User: A single tryptophan sits in this largely helical, acidic site on a DUF2397 family protein from Bacillota. How do substitutions in an antibody Fv fare against that surface?

Target: MKINEKLTKPITEVNYLRAENVDRYRVIIRFFYEQYEKIQYWLYKEDVFEAMIQTGLFPDYTLDQCQSDLSSLTEWKNLIAIQDTSKVTSIEEFKNRKYRYQLSEYTIEIERMTLKLENLQVEGASLEPTLLERIQYQIMCIETLQDASMEEIHTWWKDLNANFIRLNQNYQDYIRTLNNAKAEEMMKTESFLLFKDTFNKTGYRHH

Starting Fv: VH: EVQLVESGGGLVKPGGSLKLSCTASGFTFSKTAMSWVRQTPEKRLEWVAFITYLRGSTYYPDTVKGRFTISRDNAENTLYLQMSSLKSEDTAIYYCARVKNMVMDYWGLGTTLTVSS VL: DIQMTQSPSSLSASLGGRVTITCKASQDVSKYLAWYQHKPGKGPRLLIHYYYKLQPGIPSRFSGSGSGRDYSFSISNLEPEDVATYYCLQYYFLNSFGAGTKLELK

Reply: Every structure and outcome here is computed, with a modelled interface deciding each verdict in place of an experiment. Numbering runs sequentially along each chain, not by an antibody scheme. Residues without a heavy-chain or light-chain label are the target's, like that tryptophan, W156. Each mutant is made from, and compared with, the incumbent, the best design so far.

User: What does light-chain Y to L at position 92 do? This CDR-L3 tyrosine lies against R134 and hydrogen-bonds to N163.

Reply: Predicted binding is stronger, making this the incumbent. Leucine only grazes R134, Y137 and D159, and heavy-chain K100 loses its salt bridge with D147. However, heavy-chain F50 now meets Y137, heavy-chain R55 meets M140, and light-chain Y32 hydrogen-bonds to the E152 backbone. The smaller side chain may let the Fv settle differently.

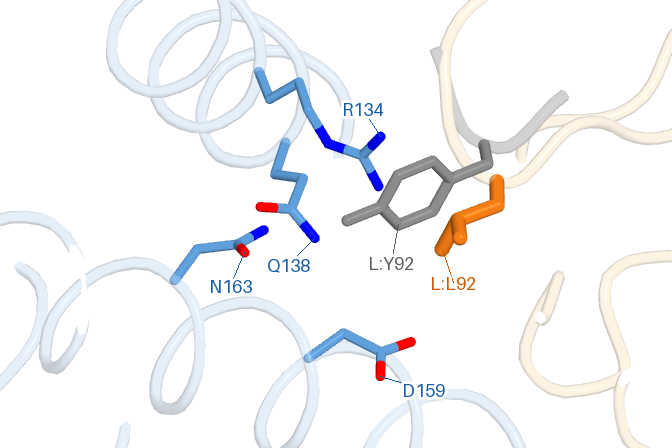
Light-chain Y to L at position 92 near R134, Q138, D159 and N163, with the old side chain gray, the new one orange and target residues blue. These views use one predicted model apiece and draw its polar contacts as dashes; the discussion ignores those that don't recur across predictions.

User: And light-chain F to W at position 93, which rests on E133, R134 and Y137?

Reply: Computed binding holds level, so the incumbent stays. Tryptophan covers the same residues, suggesting that either ring fits.

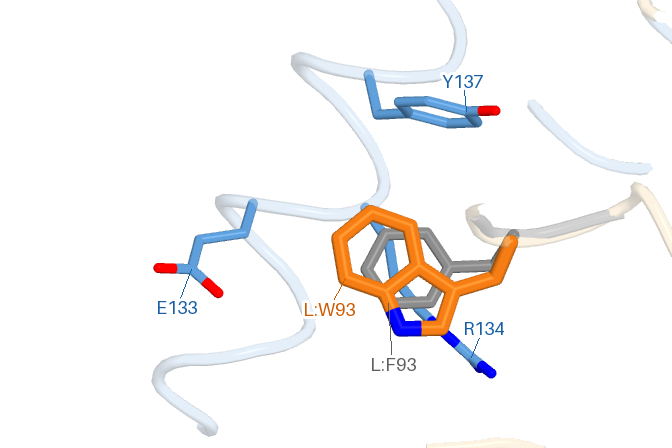
Light-chain F to W at position 93, beside E133, R134 and Y137.

User: In CDR-L2, light-chain Y50 lies across E151, E152 and T155, hydrogen-bonding to the threonine. What about Y to F at position 50?

Reply: Computed binding goes up, and the substitution is kept. The ring keeps its neighbours without the hydrogen bond. Perhaps that bond does not repay the cost of stripping water from the hydroxyl.

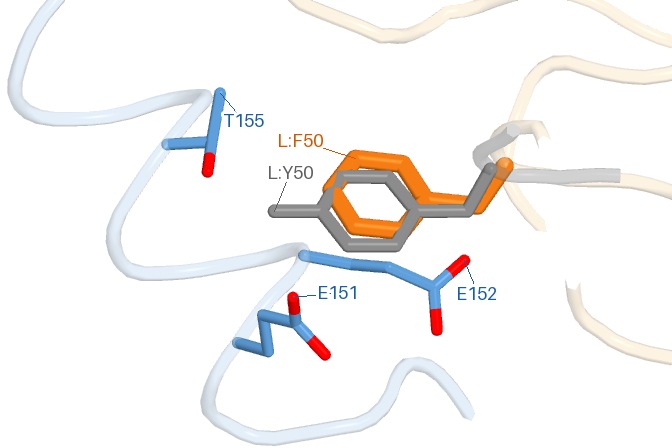
Light-chain Y to F at position 50, with E151, E152 and T155.

User: What of heavy-chain R to N at position 55, the CDR-H2 residue leaning on M140?

Reply: Predicted binding is about the same, and arginine stays. Asparagine scarcely reaches M140, so that contact seems dispensable.

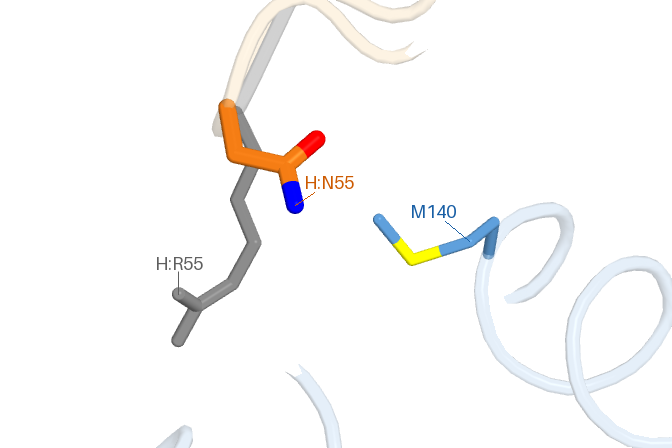
Heavy-chain R to N at position 55 near M140, the old binder overlaid on the new pose.

User: Suppose heavy-chain F to L at position 50 comes with light-chain F to K at position 50. The first ring touches Y137; the second, E151, E152 and T155.

Reply: Predicted binding is far weaker, and both are dropped. The mutant has no reliable docked arrangement from which to read contacts. Losing two aromatic surfaces may be responsible, but neither substitution can be blamed individually.

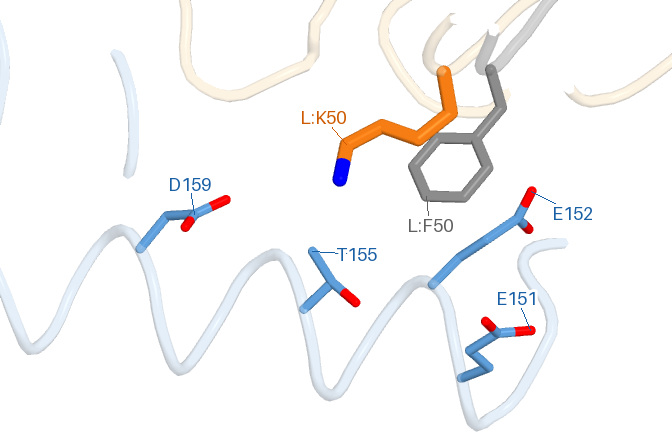
Light-chain F to K at position 50, with E151, E152, T155 and D159.

User: How about light-chain L to M at position 92, where leucine brushes R134, Y137 and D159?

Reply: Computed binding goes down, so leucine remains. Methionine skims only R134 and Y137, and heavy-chain R55 leaves M140. A compact, branched side chain may seat the Fv better than a long, flexible one.

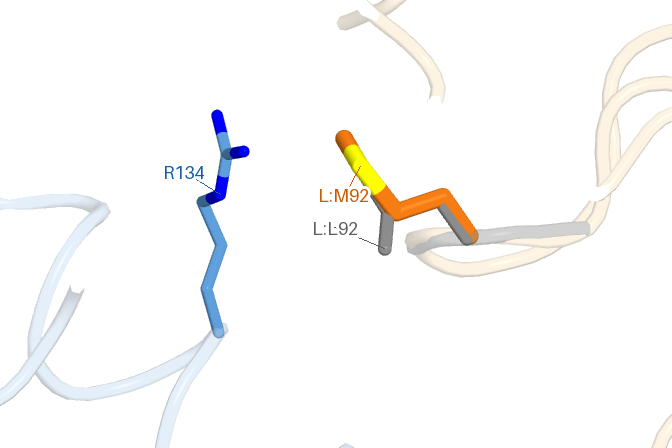
Light-chain L to M at position 92 near R134, the old binder overlaid on the new pose.

User: In CDR-H3, heavy-chain N101 makes a backbone-to-backbone hydrogen bond with T144, touches A148 and hydrogen-bonds to E152. What follows from N to E at position 101?

Reply: Predicted binding is weaker, and the incumbent stands. Glutamate keeps the backbone bond and lies against D147 and A148, but brings its negative charge close to E152. Repulsion in place of a hydrogen bond is the likely cost.

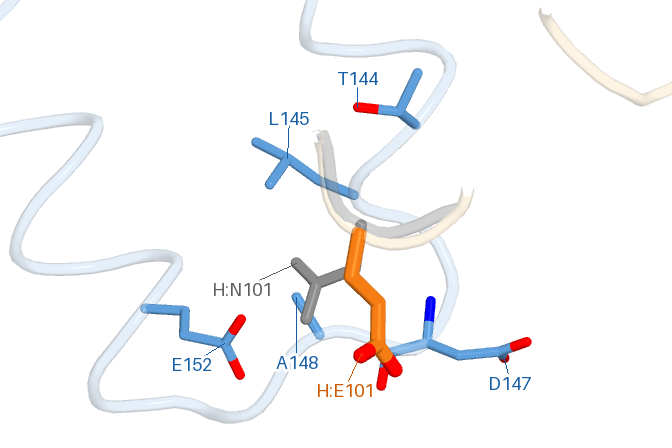
Heavy-chain N to E at position 101, among T144, L145, D147, A148 and E152.

User: Take heavy-chain Y to F at position 53. The tyrosine rests on E143 and hydrogen-bonds to both it and Q146.

Reply: Computed binding hardly moves, so tyrosine stays. Phenylalanine loses the bonds to Q146 and the E143 backbone, but keeps the packing and its own backbone's bond to E143. The hydroxyl appears optional.

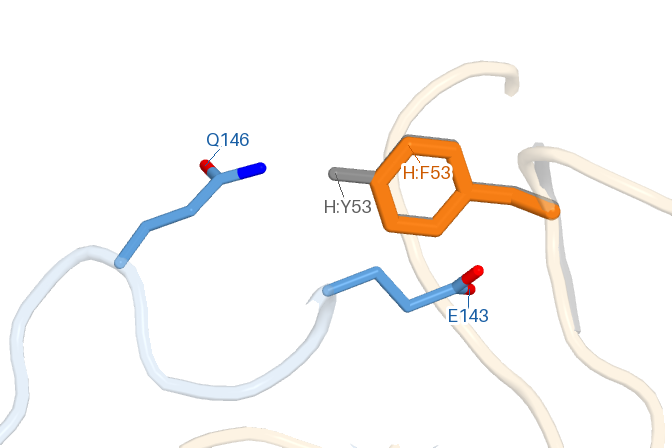
Heavy-chain Y to F at position 53 beside E143 and Q146, the old binder overlaid on the new pose.

User: Heavy-chain L54 also touches E143 and bonds to it through its backbone. What does L to K at position 54 bring?

Reply: Predicted binding is essentially unchanged, and leucine is retained. Lysine lies against E143 without that bond or a salt bridge. Heavy-chain gains and losses elsewhere may cancel out.

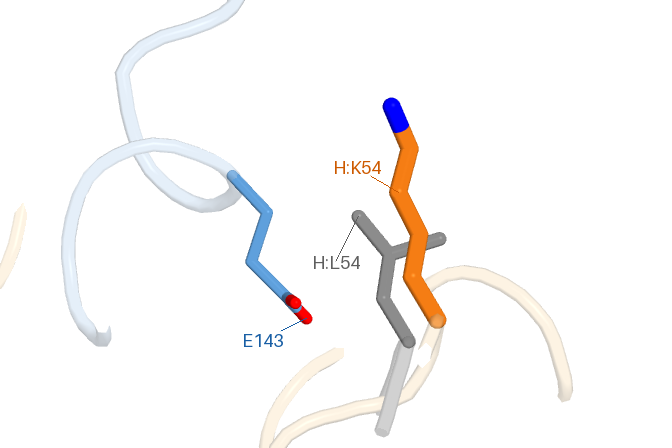
Heavy-chain L to K at position 54, next to E143.

User: What about light-chain L to Y at position 92, trading leucine's light touch on R134, Y137 and D159 for the original ring?

Reply: Computed binding goes down sharply, so leucine stays. Tyrosine presses on D159, while the contacts that arrived with leucine vanish: heavy-chain F50 with Y137, heavy-chain R55 with M140, and light-chain Y32 with the E152 backbone. Bulk here seems to unsettle distant parts of the interface.

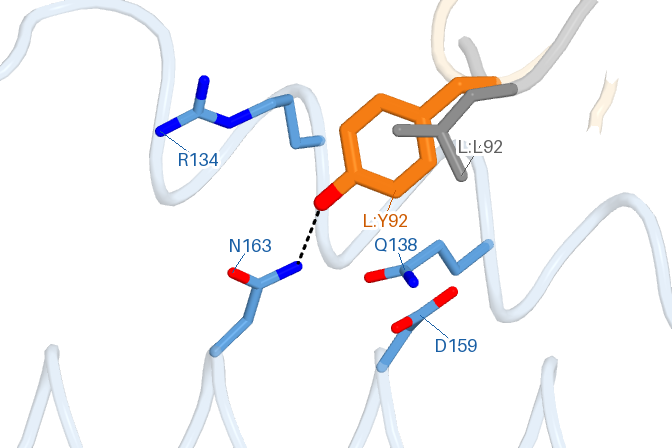
Light-chain L to Y at position 92, near R134, Q138, D159 and N163.

User: Consider light-chain Y to R at position 32 with light-chain F to W at position 93. The CDR-L1 tyrosine lies on T155 and W156 and hydrogen-bonds to the backbones of E152 and W156; the phenylalanine covers E133, R134 and Y137.

Reply: Predicted binding is stronger, and both enter the incumbent. Arginine rests on T155 and forms a salt bridge with D159, tryptophan keeps the phenylalanine's partners, and heavy-chain F50 reaches C141. Since tryptophan alone is neutral in an earlier background, arginine is the likelier contributor, though it is not tested separately.

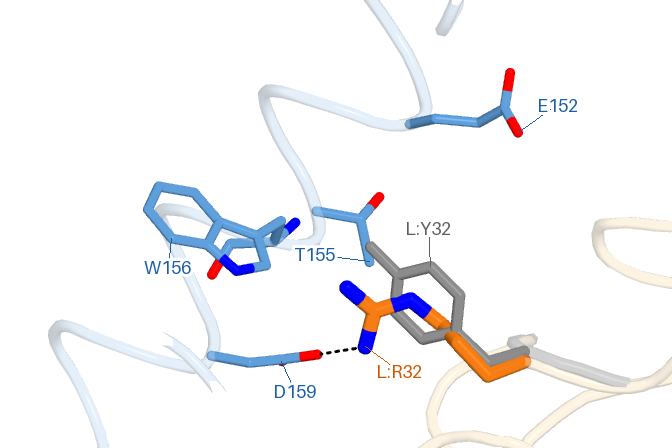
Light-chain Y to R at position 32, with E152, T155, W156 and D159.

User: And light-chain F to H at position 50, the ring over E151, E152 and T155?

Reply: Predicted binding is much weaker, and phenylalanine remains. Histidine keeps those neighbours and even hydrogen-bonds to E151, but heavy-chain F50 leaves C141 and light-chain K53 no longer rests on E152. Taken with the tyrosine result, this suggests a nonpolar ring suits the spot despite the surrounding acids.

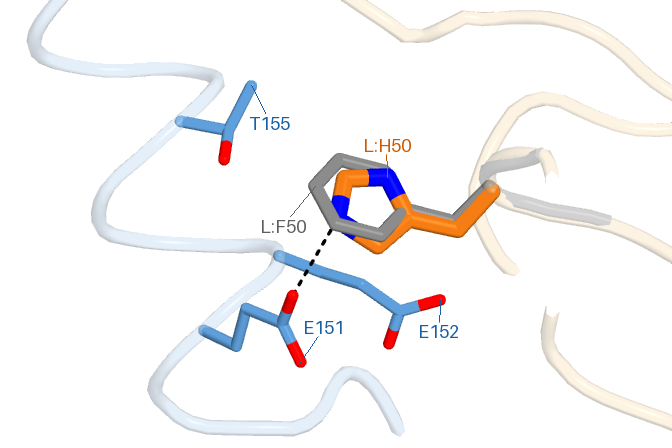
Light-chain F to H at position 50 beside E151, E152 and T155, the old binder overlaid on the new pose.

User: Light-chain Q27, in CDR-L1, hydrogen-bonds to R134. How does Q to E at position 27 fare?

Reply: Computed binding goes up, giving a new incumbent. Glutamate forms a salt bridge with R134, probably adding charge attraction with almost no change in shape.

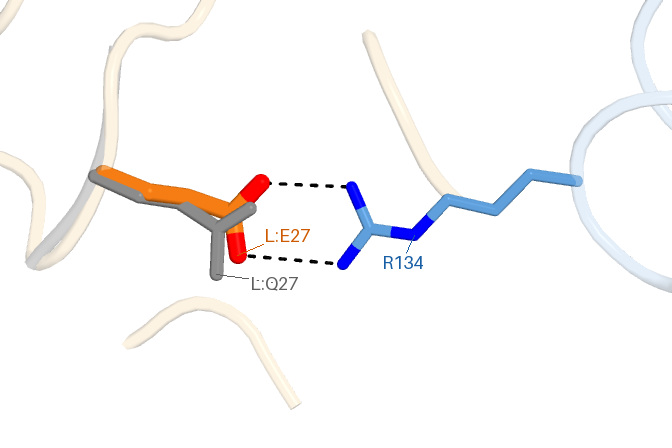
Light-chain Q to E at position 27 near R134, the old binder overlaid on the new pose.

User: What about light-chain R to K at position 32, where arginine touches T155 and pairs with D159?

Reply: Predicted binding is weaker, so arginine is kept. Lysine preserves the salt bridge but loses T155, and light-chain K53 slips off E152. Charge alone seems insufficient; arginine's broad, flat tip may supply useful packing.

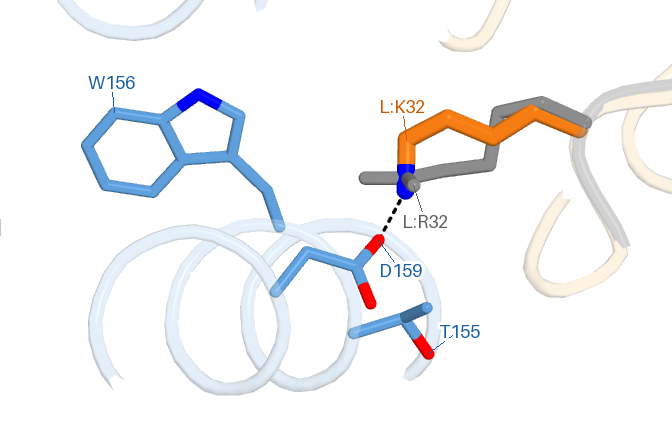
Light-chain R to K at position 32, with T155, W156 and D159.

User: And heavy-chain Y to F at position 59, which sits against Y137?

Reply: Computed binding is little changed, leaving the incumbent in place. Phenylalanine touches M140 as well as Y137, and the hydroxyl apparently matters little.

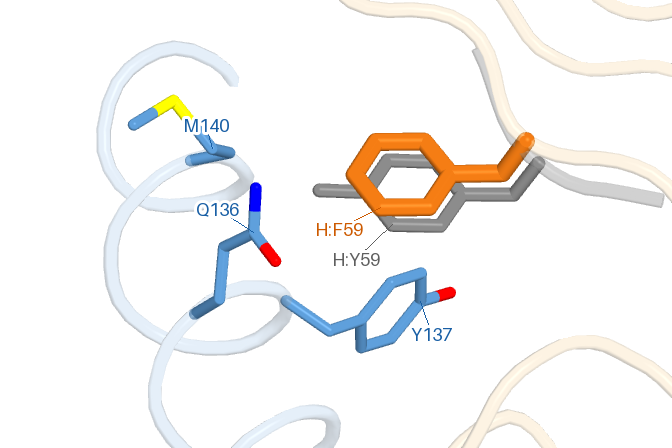
Heavy-chain Y to F at position 59, near Q136, Y137 and M140.

User: Heavy-chain S57 only grazes M140. What does S to N at position 57 do?

Reply: Predicted binding stays about level, and serine remains. Asparagine settles on M140 as heavy-chain R55 leaves it, so one contact may simply replace another.

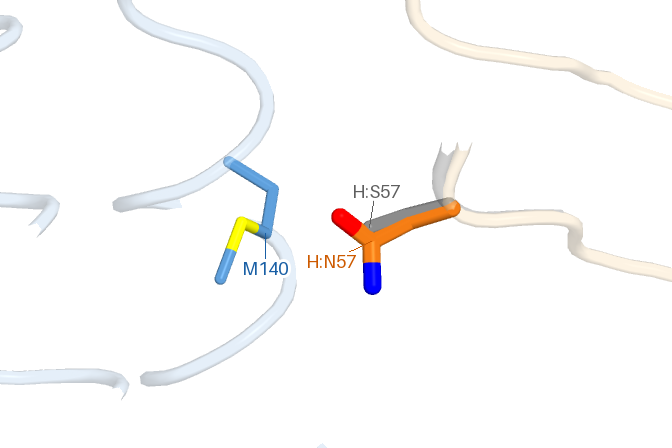
Heavy-chain S to N at position 57 near M140, the old binder overlaid on the new pose.

User: What of heavy-chain L to Y at position 54, given leucine's packing and backbone bond with E143?

Reply: Computed binding is much the same, so leucine stays. Tyrosine keeps only the backbone bond. As with lysine, side-chain identity seems unimportant here.

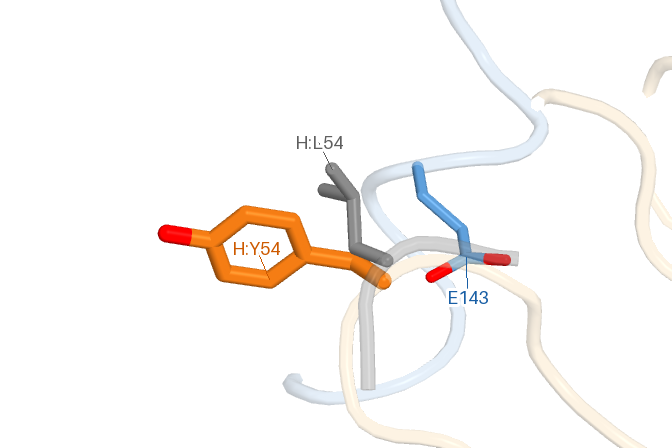
Heavy-chain L to Y at position 54, next to E143.

User: Which design comes out best?

Reply: The one carrying light-chain E27, R32, F50, L92 and W93, with the heavy chain unaltered. Its predicted binding is far stronger than the starting design's, and its modelled interface is moderately confident.

Final Fv: VH: EVQLVESGGGLVKPGGSLKLSCTASGFTFSKTAMSWVRQTPEKRLEWVAFITYLRGSTYYPDTVKGRFTISRDNAENTLYLQMSSLKSEDTAIYYCARVKNMVMDYWGLGTTLTVSS VL: DIQMTQSPSSLSASLGGRVTITCKASEDVSKRLAWYQHKPGKGPRLLIHFYYKLQPGIPSRFSGSGSGRDYSFSISNLEPEDVATYYCLQYLWLNSFGAGTKLELK

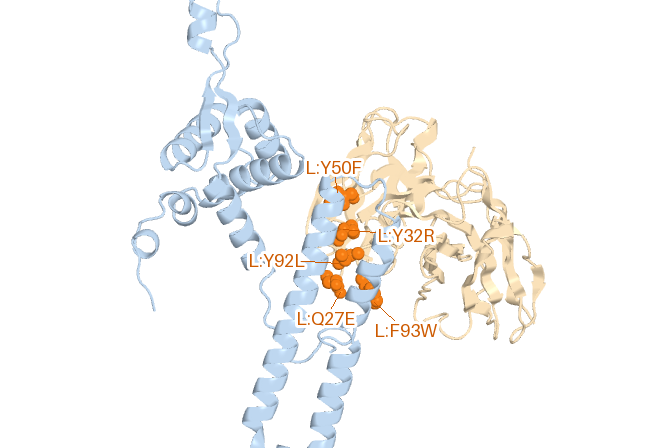
The final complex, target pale blue and binder pale orange, with side chains that differ from the start as orange spheres.

User: So what does this target want from a binder?

Reply: The predictions favor matched charges: light-chain E27 facing R134, and light-chain R32, rather than lysine, pairing with D159 while touching T155. They favor nonpolar light-chain F50 over E151, E152 and T155, compact light-chain L92, and either phenylalanine or tryptophan at light-chain 93 against E133, R134 and Y137.

Heavy-chain N101 and M102 hold T144 through backbone hydrogen bonds, with neutral asparagine preferred to glutamate at 101. Heavy-chain positions 53, 54, 55, 57 and 59, around Y137, M140 and E143, tolerate the substitutions tried without gain.

The predictions argue against an acid near E152 at heavy-chain 101, a polar ring at light-chain 50, tyrosine or methionine at light-chain 92, and losing the aromatic rings at position 50 of both chains together.